Reshaping a nanobody interface on the nicking enzyme V.NmeAIP

A tryptophan on a β-strand, beside a helix rich in acidic side chains, marked the binding site on the type II nicking enzyme V.NmeAIP of Neisseria meningitidis. The binder was a nanobody of 116 residues. All structures and outcomes described here were computed, not measured.

Target sequence: MTDIFTTSKRSFVMLKIHSKETKPEVLVRKFLFFQGFRYRKNDKRYVGKPDIVLSKYKTVVFIHGCFWYGHSCNKGHIPKSNTDFWLEKITKNCERDIKNETELEKIGFKVIVVWECELKNKAICRERLNRLVREIKDAV

Starting nanobody: QLQLVESGGGLVQAGGSMRLSCAASGSPDENIDGWHRQAPGKQRELVAAILATAYSGDDSVKGRFTISRDNTKNTVYLQMNSLKVEDTAVYYCARLDLGHTRKLYWGQGTQVTVSS

Folding the sequences together gives this model.
């Protein structure tokens, strides 16, 4: 499989998209638009209001913040003060998300989660976005 | 594959104490373990959760219920003290696997009945 960032132009566009000003969901949406994908954003018709809905591929994409959504990269980052408050919130958020993802899968959608930590470093972000394209195009 | 088996429920007098146990099959890596309860006519609610050594308890049971974990036995405990009739519910063990697949597993539940 060809790396979609092998050309100098694609690498330069990725670097411009990955600015500190760019919110994670906007970064992913702009990348997918540049790759020629058509999608709906924040579609309220689907439980969990996915950030991106690609109907052609029966695929939804959620872009999750690592702290609030219980990503393993943050397991040691729960603040020592107010630990009970933060653990309760993270637990409830994760349980709600898993329920929503399961419901979407039951109606035939492939669910992809992109974590905010995967998008901060330029090299990691490039690899993650290459993988995202492959995940979207894989057969359901 | 992962199975959660609760034990220790039953009938207890108000003001009494009870300890629930949840034995898990599989590795305890990178997960939030928790206890939920569902009283008749109510929605299931989180009672307490634990991640590694950090733990949390719901305000309604603050100071009365303590969650703990024994990693060598892959077992989670809920110590319930100063029980009230309002604590009567089915208690469910849950494991939120934060690893690669991020899955939520439930036990079948154990009845706790607090009589006056």
């Amino acid at each position: 499989m060809t790396d979609i960032f092998t050309t100098s132009k694609r690498s330069f566009v990725m670097l411009k998209i990955h600015s500190k000003e760019t919110k994670p969901e906007v970064l992913v949406r702009k990348f997918l638009f540049f790759q020629g994908f058509r999608y709906r954003k924040n579609d309220k018709r689907y439980v969990g209001k996915p950030d991106i809905v690609l109907s052609k591929y029966k695929t939804v994409v959620f872009i999750h913040g690592c702290f609030w959504y219980g990503h393993s990269c943050n397991k040691g980052h729960i603040p020592k003060s107010n630990t009970d408050f933060w653990l309760e919130k993270i637990t409830k958020n994760c349980e709600r998300d898993i329920k929503n993802e399961t419901e979407l899968e039951k109606i035939g959608f492939k669910v992809i989660v992109v974590w905010e930590c995967e998008l901060k470093n330029k090299a990691i972000c490039r690899e993650r976005l290459n993988r995202l394209v492959r995940e979207i195009k894989d057969a359901v | 594959q992962l199975q959660l088996v609760e034990s220790g429920g039953g009938l207890v007098q108000a003001g009494g104490s009870m300890r629930l146990s949840c034995a898990a099959s599989g590795s305890p890596d990178e997960n939030i373990d928790g206890w939920h309860r569902q009283a008749p006519g109510k929605q299931r609610e989180l009672v307490a959760a634990i991640l590694a050594t950090a733990y949390s308890g719901d305000d309604s049971v603050k100071g009365r219920f303590t969650i703990s974990r024994d990693n060598t036995k892959n077992t989670v405990y809920l110590q319930m003290n100063s029980l009230k009739v309002e604590d009567t519910a089915v208690y469910y063990c849950a494991r939120l696997d934060l690893g690669h697949t991020r899955k939520l597993y439930w036990g079948q539940g154990t009845q706790v009945t607090v009589s006056s």

Numbering is sequential along each chain and follows no antibody scheme. In the starting model, binder Ile32, Leu46, Ala49 and Leu51 covered the target helix around Leu87 and Thr91, and framework His36 hydrogen-bonded to target Glu95. In CDR3, Leu96 lay against target Cys94, Leu104 against Glu95 and Ile98, and Arg102 against Trp115. Each trial was compared with the baseline, the best design up to that point.

Trial 1 introduced E30N, Y55T and L104R, and predicted binding dropped. Binder Glu30 and Tyr55 had only grazed the target, whereas Leu104 had rested on target Glu95 and Ile98. Putting a charge in place of that nonpolar contact may have been costly, but the mutant gave no reliable pose to inspect.

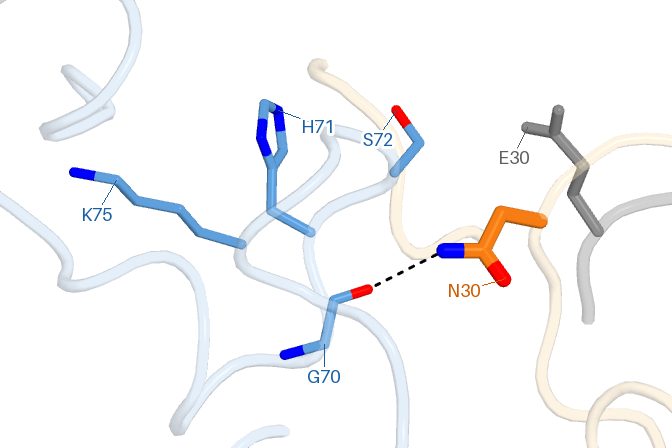
E30N, with the old side chain in gray, the new one in orange, and target Gly70, His71, Ser72 and Lys75 in blue. Here and below, any dashes link polar atoms that lie close in one sampled model; only those that persist from model to model count as bonds in the text.

For trial 2, with I50M, A54N and R102V, the prediction was essentially unchanged affinity. Binder Arg102 had formed salt bridges with target Asp97 and Glu101. Valine cannot do so, and the nanobody adopted a different pose, with Val102 against target Thr22, Leu27 and Lys30. The tie therefore said little about valine at the original site.

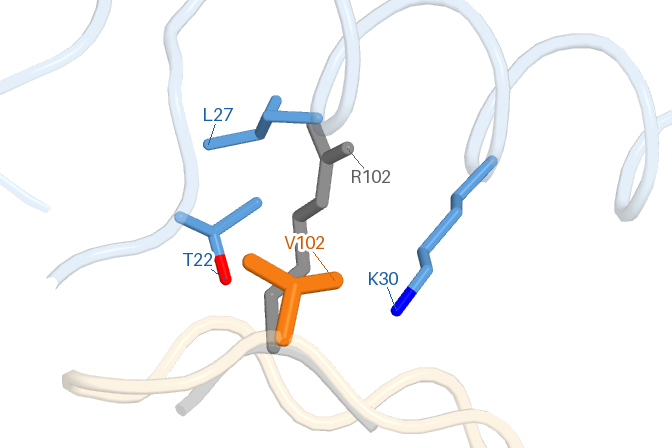
R102V near target Thr22, Leu27 and Lys30, with the old binder laid onto the new pose.

The binder of trial 3, carrying E30D, L51Q and S56R, was predicted to be far weaker than the baseline. Its Leu51 had nestled against target Ile78 and Leu87, a hydrophobic pair that would offer a glutamine amide little. With several mutations and no dependable pose, this explanation remained tentative.

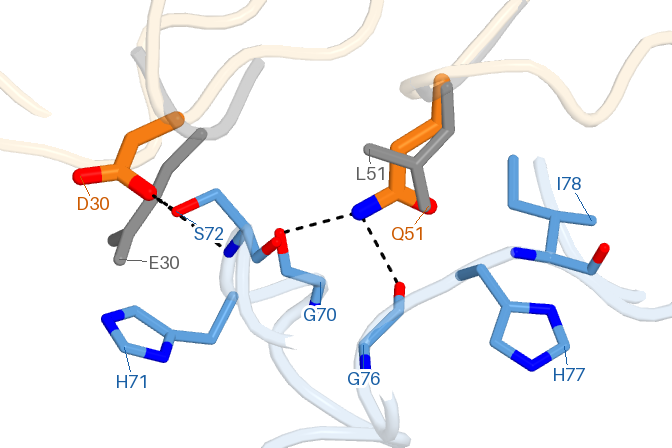
L51Q and E30D near target His71, Ser72, His77 and Ile78, with the old binder laid onto the new pose.

Trial 4 combined I50V and L104N, and binding fell in the model. The mutant could not be placed with confidence. Binder Ile50 had scarcely reached target Leu87, so the likelier cause was the exchange of Leu104 for a short polar side chain beside target Ile98.

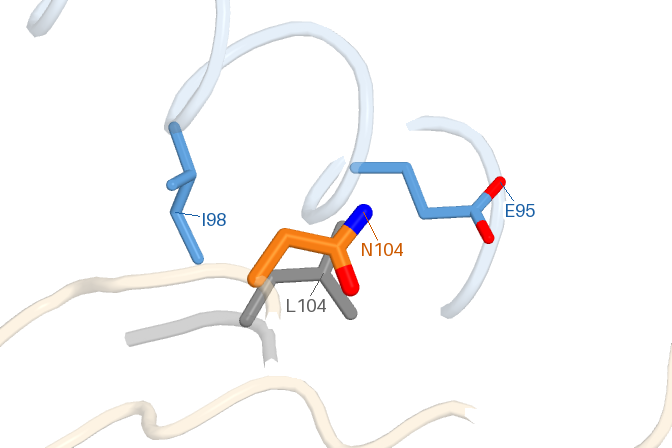
L104N beside target Glu95 and Ile98.

For G57Y, L96I and L104R in trial 5, the predicted outcome was a large loss of affinity. Both replaced leucines had touched the target helix, and again no trustworthy pose emerged. Arginine at binder position 104 had now appeared in two losses, though never alone.

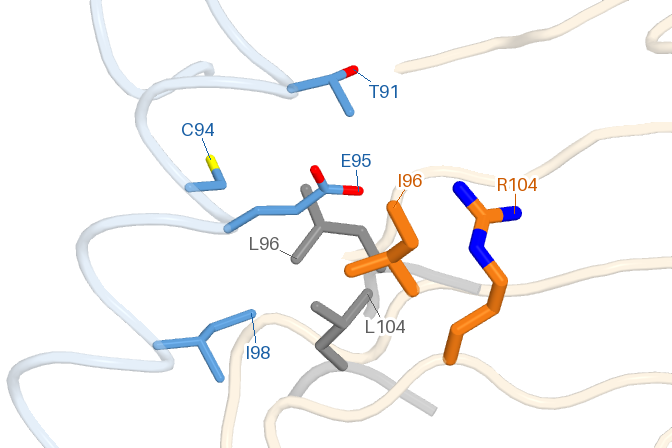
L96I and L104R beside target Thr91, Cys94, Glu95 and Ile98.

In trial 7's predecessor, trial 6, the binder with D58Y and R102W was predicted to be comparable to the baseline. Its Trp102 spread across target His64, Tyr69, Cys94, Ile98 and Trp115 and hydrogen-bonded to Glu101, while its Tyr58 reached target Asp84 and Glu88. The broader packing may only have repaid the lost salt bridges. The starting design remained the baseline.

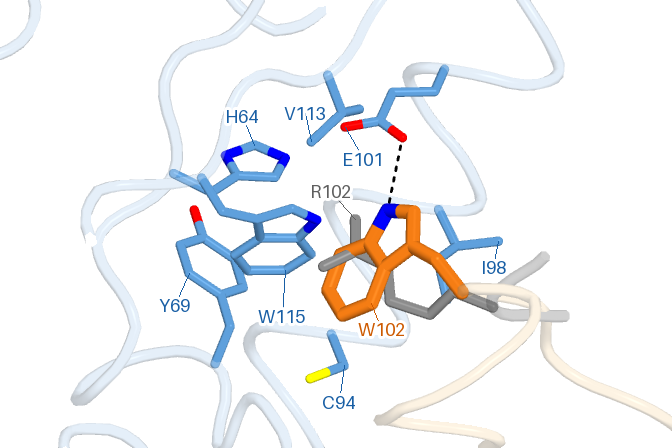
R102W among target His64, Tyr69, Cys94, Ile98, Glu101 and Trp115.

Trial 7 paired E30H with L96I, and modelled binding rose. Binder His30 lay against target His71 and Ser72 and hydrogen-bonded to the backbone of Gly70 and Ser72, a loop the glutamate had merely brushed. Binder Ile96, branched nearer its backbone than leucine, touched target Thr91 and Glu95 as well as Cys94. Either mutation could have supplied the gain, and both entered the baseline.

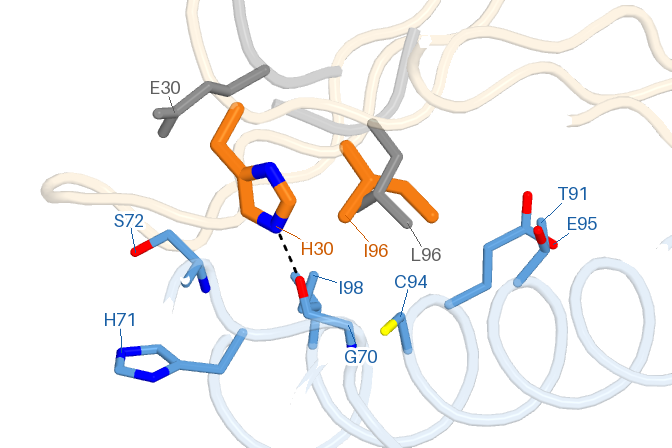
L96I and E30H with target Gly70, His71, Ser72, Thr91, Cys94 and Glu95.

For trial 8, with L51A, G57Y and R102P, the prediction was little change in affinity. Binder Ala51 kept target Leu87 but lost Ile78, and Pro102 retained the packing on target Ile98 and Trp115 without the arginine's polar bonds. New hydrogen bonds from binder His100 to target Trp115 and Glu118 may have compensated. The mutations were not kept.

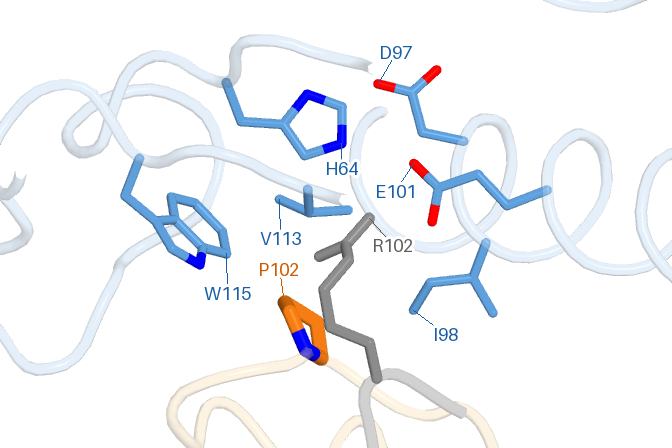
R102P near target His64, Ile98, Glu101 and Trp115.

With H30N and R102I, the binder of trial 9 was expected to be far weaker than the baseline. It lacked both the histidine that had engaged the target loop and the arginine that had bonded to target His64 and Glu101. No reliable pose was available to apportion the damage.

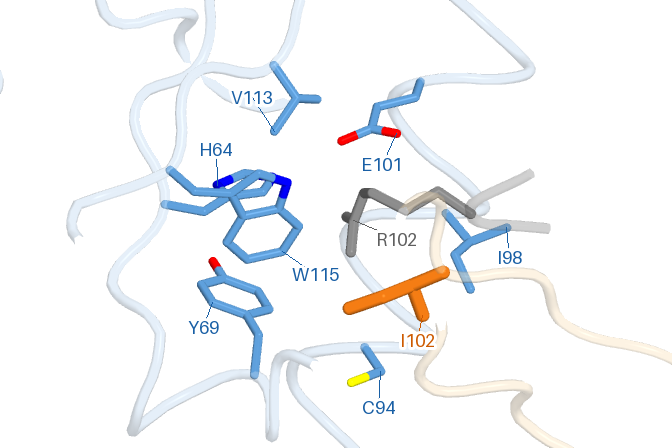
R102I among target His64, Tyr69, Ile98, Glu101 and Trp115.

Trial 10 introduced G57Y, D97E and T101R, and predicted binding increased. Binder Thr101 had made no lasting contact, but Arg101 formed salt bridges with target Glu101 and Glu105, hydrogen-bonded to the backbone of Val111, and lay along Val111 and Val113. Arginine's nonpolar stem and charged tip suit such a surface, making it the likeliest contributor, although it was not tested alone. The backbone of binder Tyr57 bonded to target Asp84, binder His100 gained bonds to target Val113 and Trp115, and binder Glu97 found no steady partner. All three mutations were carried forward.

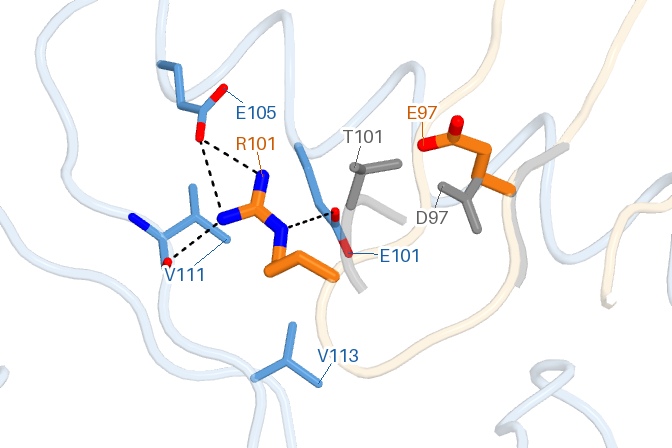
T101R and D97E with target Glu101, Glu105, Val111 and Val113, the old binder laid onto the new pose.

For Y57R, H100M and R102I in trial 11, the computed outcome was a large loss of affinity. Binder Ile102 still sat among target Tyr69, Ile98 and Trp115, but the salt bridges and the bond to the Tyr69 backbone were gone. Binder Met100 lost the bond to the target Val113 backbone, and Arg57 the bond to target Asp84. Packing apparently could not cover these combined polar losses.

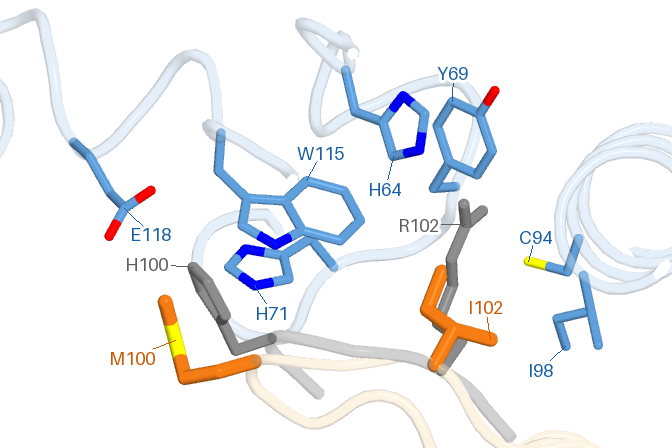
R102I and H100M near target Tyr69, Cys94, Ile98, Trp115 and Glu118.

The binder of trial 12, with H100D and L104Q, was predicted to be about equal to the baseline and did not replace it. Its Asp100 traded the bond to target Val113 for one to His71, while approaching the like charge of Glu118. Its Gln104 preserved the packing on target Glu95 and Ile98 and added a hydrogen bond to Glu95. Being longer than asparagine, glutamine may have been a better stand-in for leucine.

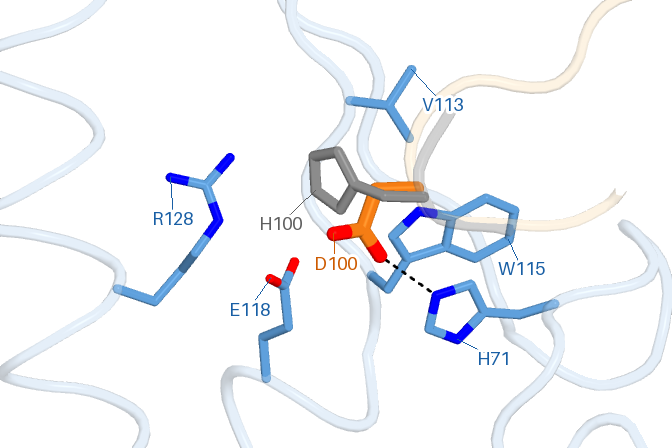
H100D near target His71, Val113, Trp115 and Glu118.

Trial 13 made L51I, A54M and L104F, and modelled binding dropped sharply. Binder Ile51 lost target Ile78, which binder Met54 picked up, and Phe104 met the same target residues as leucine had. Binder His100 and Arg101 both lost contacts with target Val113, suggesting a shift in CDR3, but the contacts did not clearly explain so large a fall.

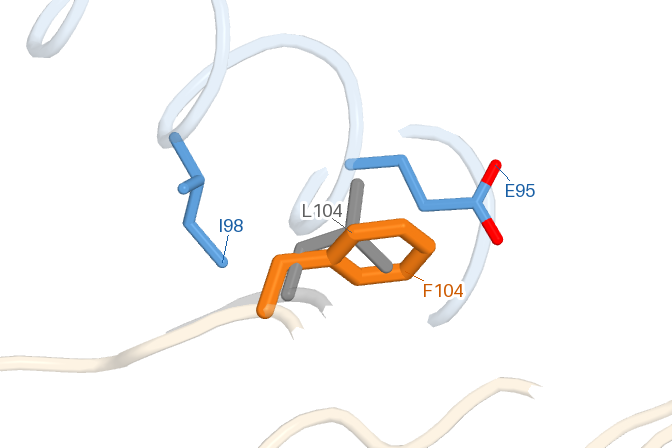
L104F beside target Glu95 and Ile98.

For trial 14, with Y55F, Y57R and R102H, the prediction was a slight gain of affinity. Binder His102 gave up the salt bridges but kept the bond to the target Tyr69 backbone and fitted against Cys94, Ile98 and Trp115. A positive charge there was evidently dispensable. Binder Phe55 and Arg57 only skimmed the target, and the source of the small gain was unclear. This design became the baseline.

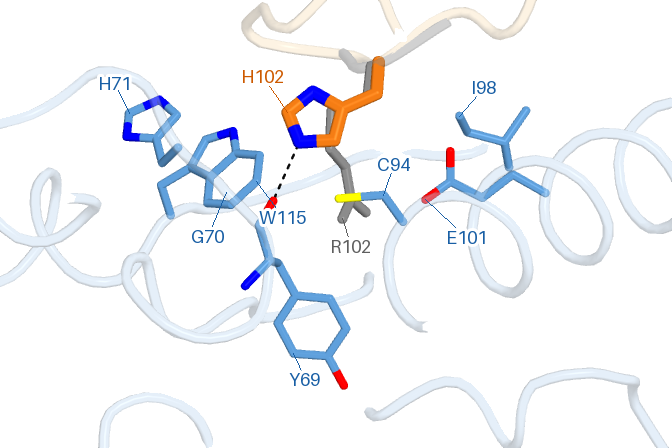
R102H among target Tyr69, Cys94, Ile98, Glu101 and Trp115.

In trial 15, the binder with A49M, S56L and H100V was predicted to be weaker than the baseline. Its Ser56 had hydrogen-bonded to both the side chain and the backbone of target Asp84, and leucine kept only the packing. Binder Val100 lost the bond to target Val113, His36 lost its bond to target Glu95, and the larger Met49 found no new partner. The missing hydrogen bonds were a plausible cause.

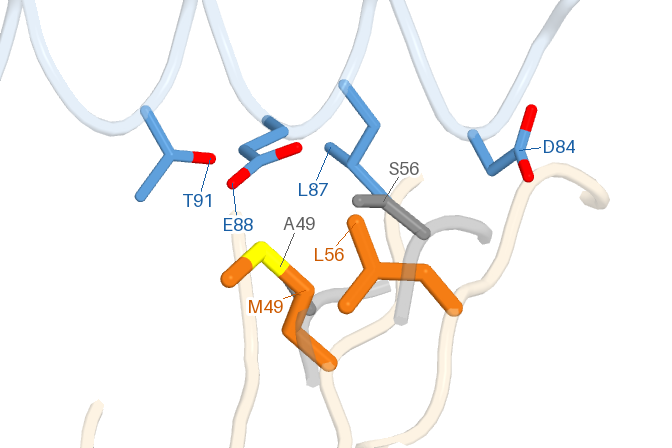
S56L and A49M beside target Asp84, Leu87, Glu88 and Thr91.

Trial 16 combined H100D and H102P, and predicted binding fell. The bonds to the backbones of target Val113 and Tyr69 disappeared, binder Asp100 sat near target Glu118, and binder Arg101 lost its salt bridge with target Glu101. Each new residue had earlier appeared in a tie, so their effects probably depended on the surrounding sequence.

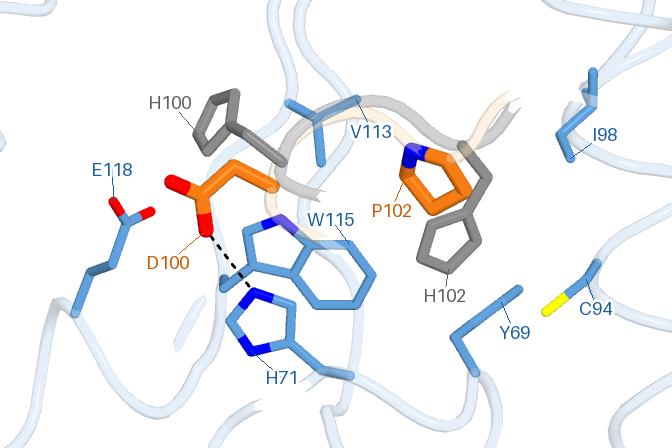
H102P and H100D near target Tyr69, His71, Ile98, Val113, Trp115 and Glu118.

The best design was that of trial 14, which had a confidently modelled interface and was predicted to bind far better than the start. It differed from the start by E30H, Y55F, G57R, L96I, D97E, T101R and R102H.

Final nanobody: QLQLVESGGGLVQAGGSMRLSCAASGSPDHNIDGWHRQAPGKQRELVAAILATAFSRDDSVKGRFTISRDNTKNTVYLQMNSLKVEDTAVYYCARIELGHRHKLYWGQGTQVTVSS

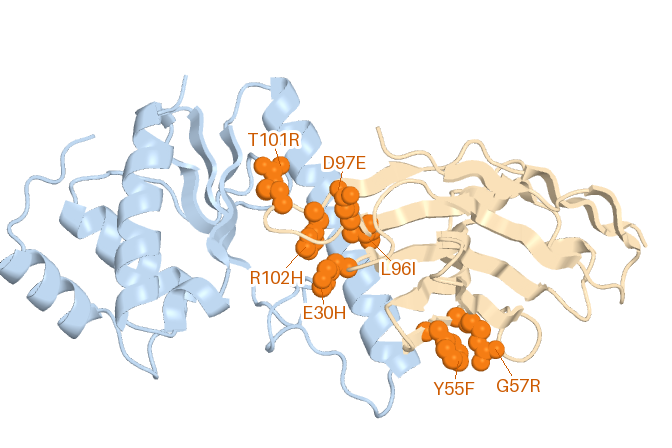
The final complex, with the target in pale blue, the binder in pale orange and the side chains that differ from the start as orange spheres.

Along the target helix, the predictions favored compact nonpolar side chains: binder Ile32, Leu46, Ala49 and Leu51 around target Leu87 and Thr91, Ile96 over target Cys94, and Leu104 on target Ile98. The helix's acids were met by hydrogen-bond donors, with binder Ser56 at target Asp84 and His36 at target Glu95. Near the strand bearing target Trp115, the favored CDR3 combined packing with polar bonds, using histidines at 100 and 102 and an arginine at 101 that reached target Glu101 and Glu105. Histidine was also the favored residue at binder position 30.

Because mutations always came in groups, the warnings were less certain. The predictions disfavored designs with arginine, asparagine or phenylalanine at binder position 104, isoleucine at 102, glutamine or isoleucine at 51, or asparagine or aspartate at 30, as well as those that replaced the hydrogen-bonding side chains at 56 and 100 with purely nonpolar ones.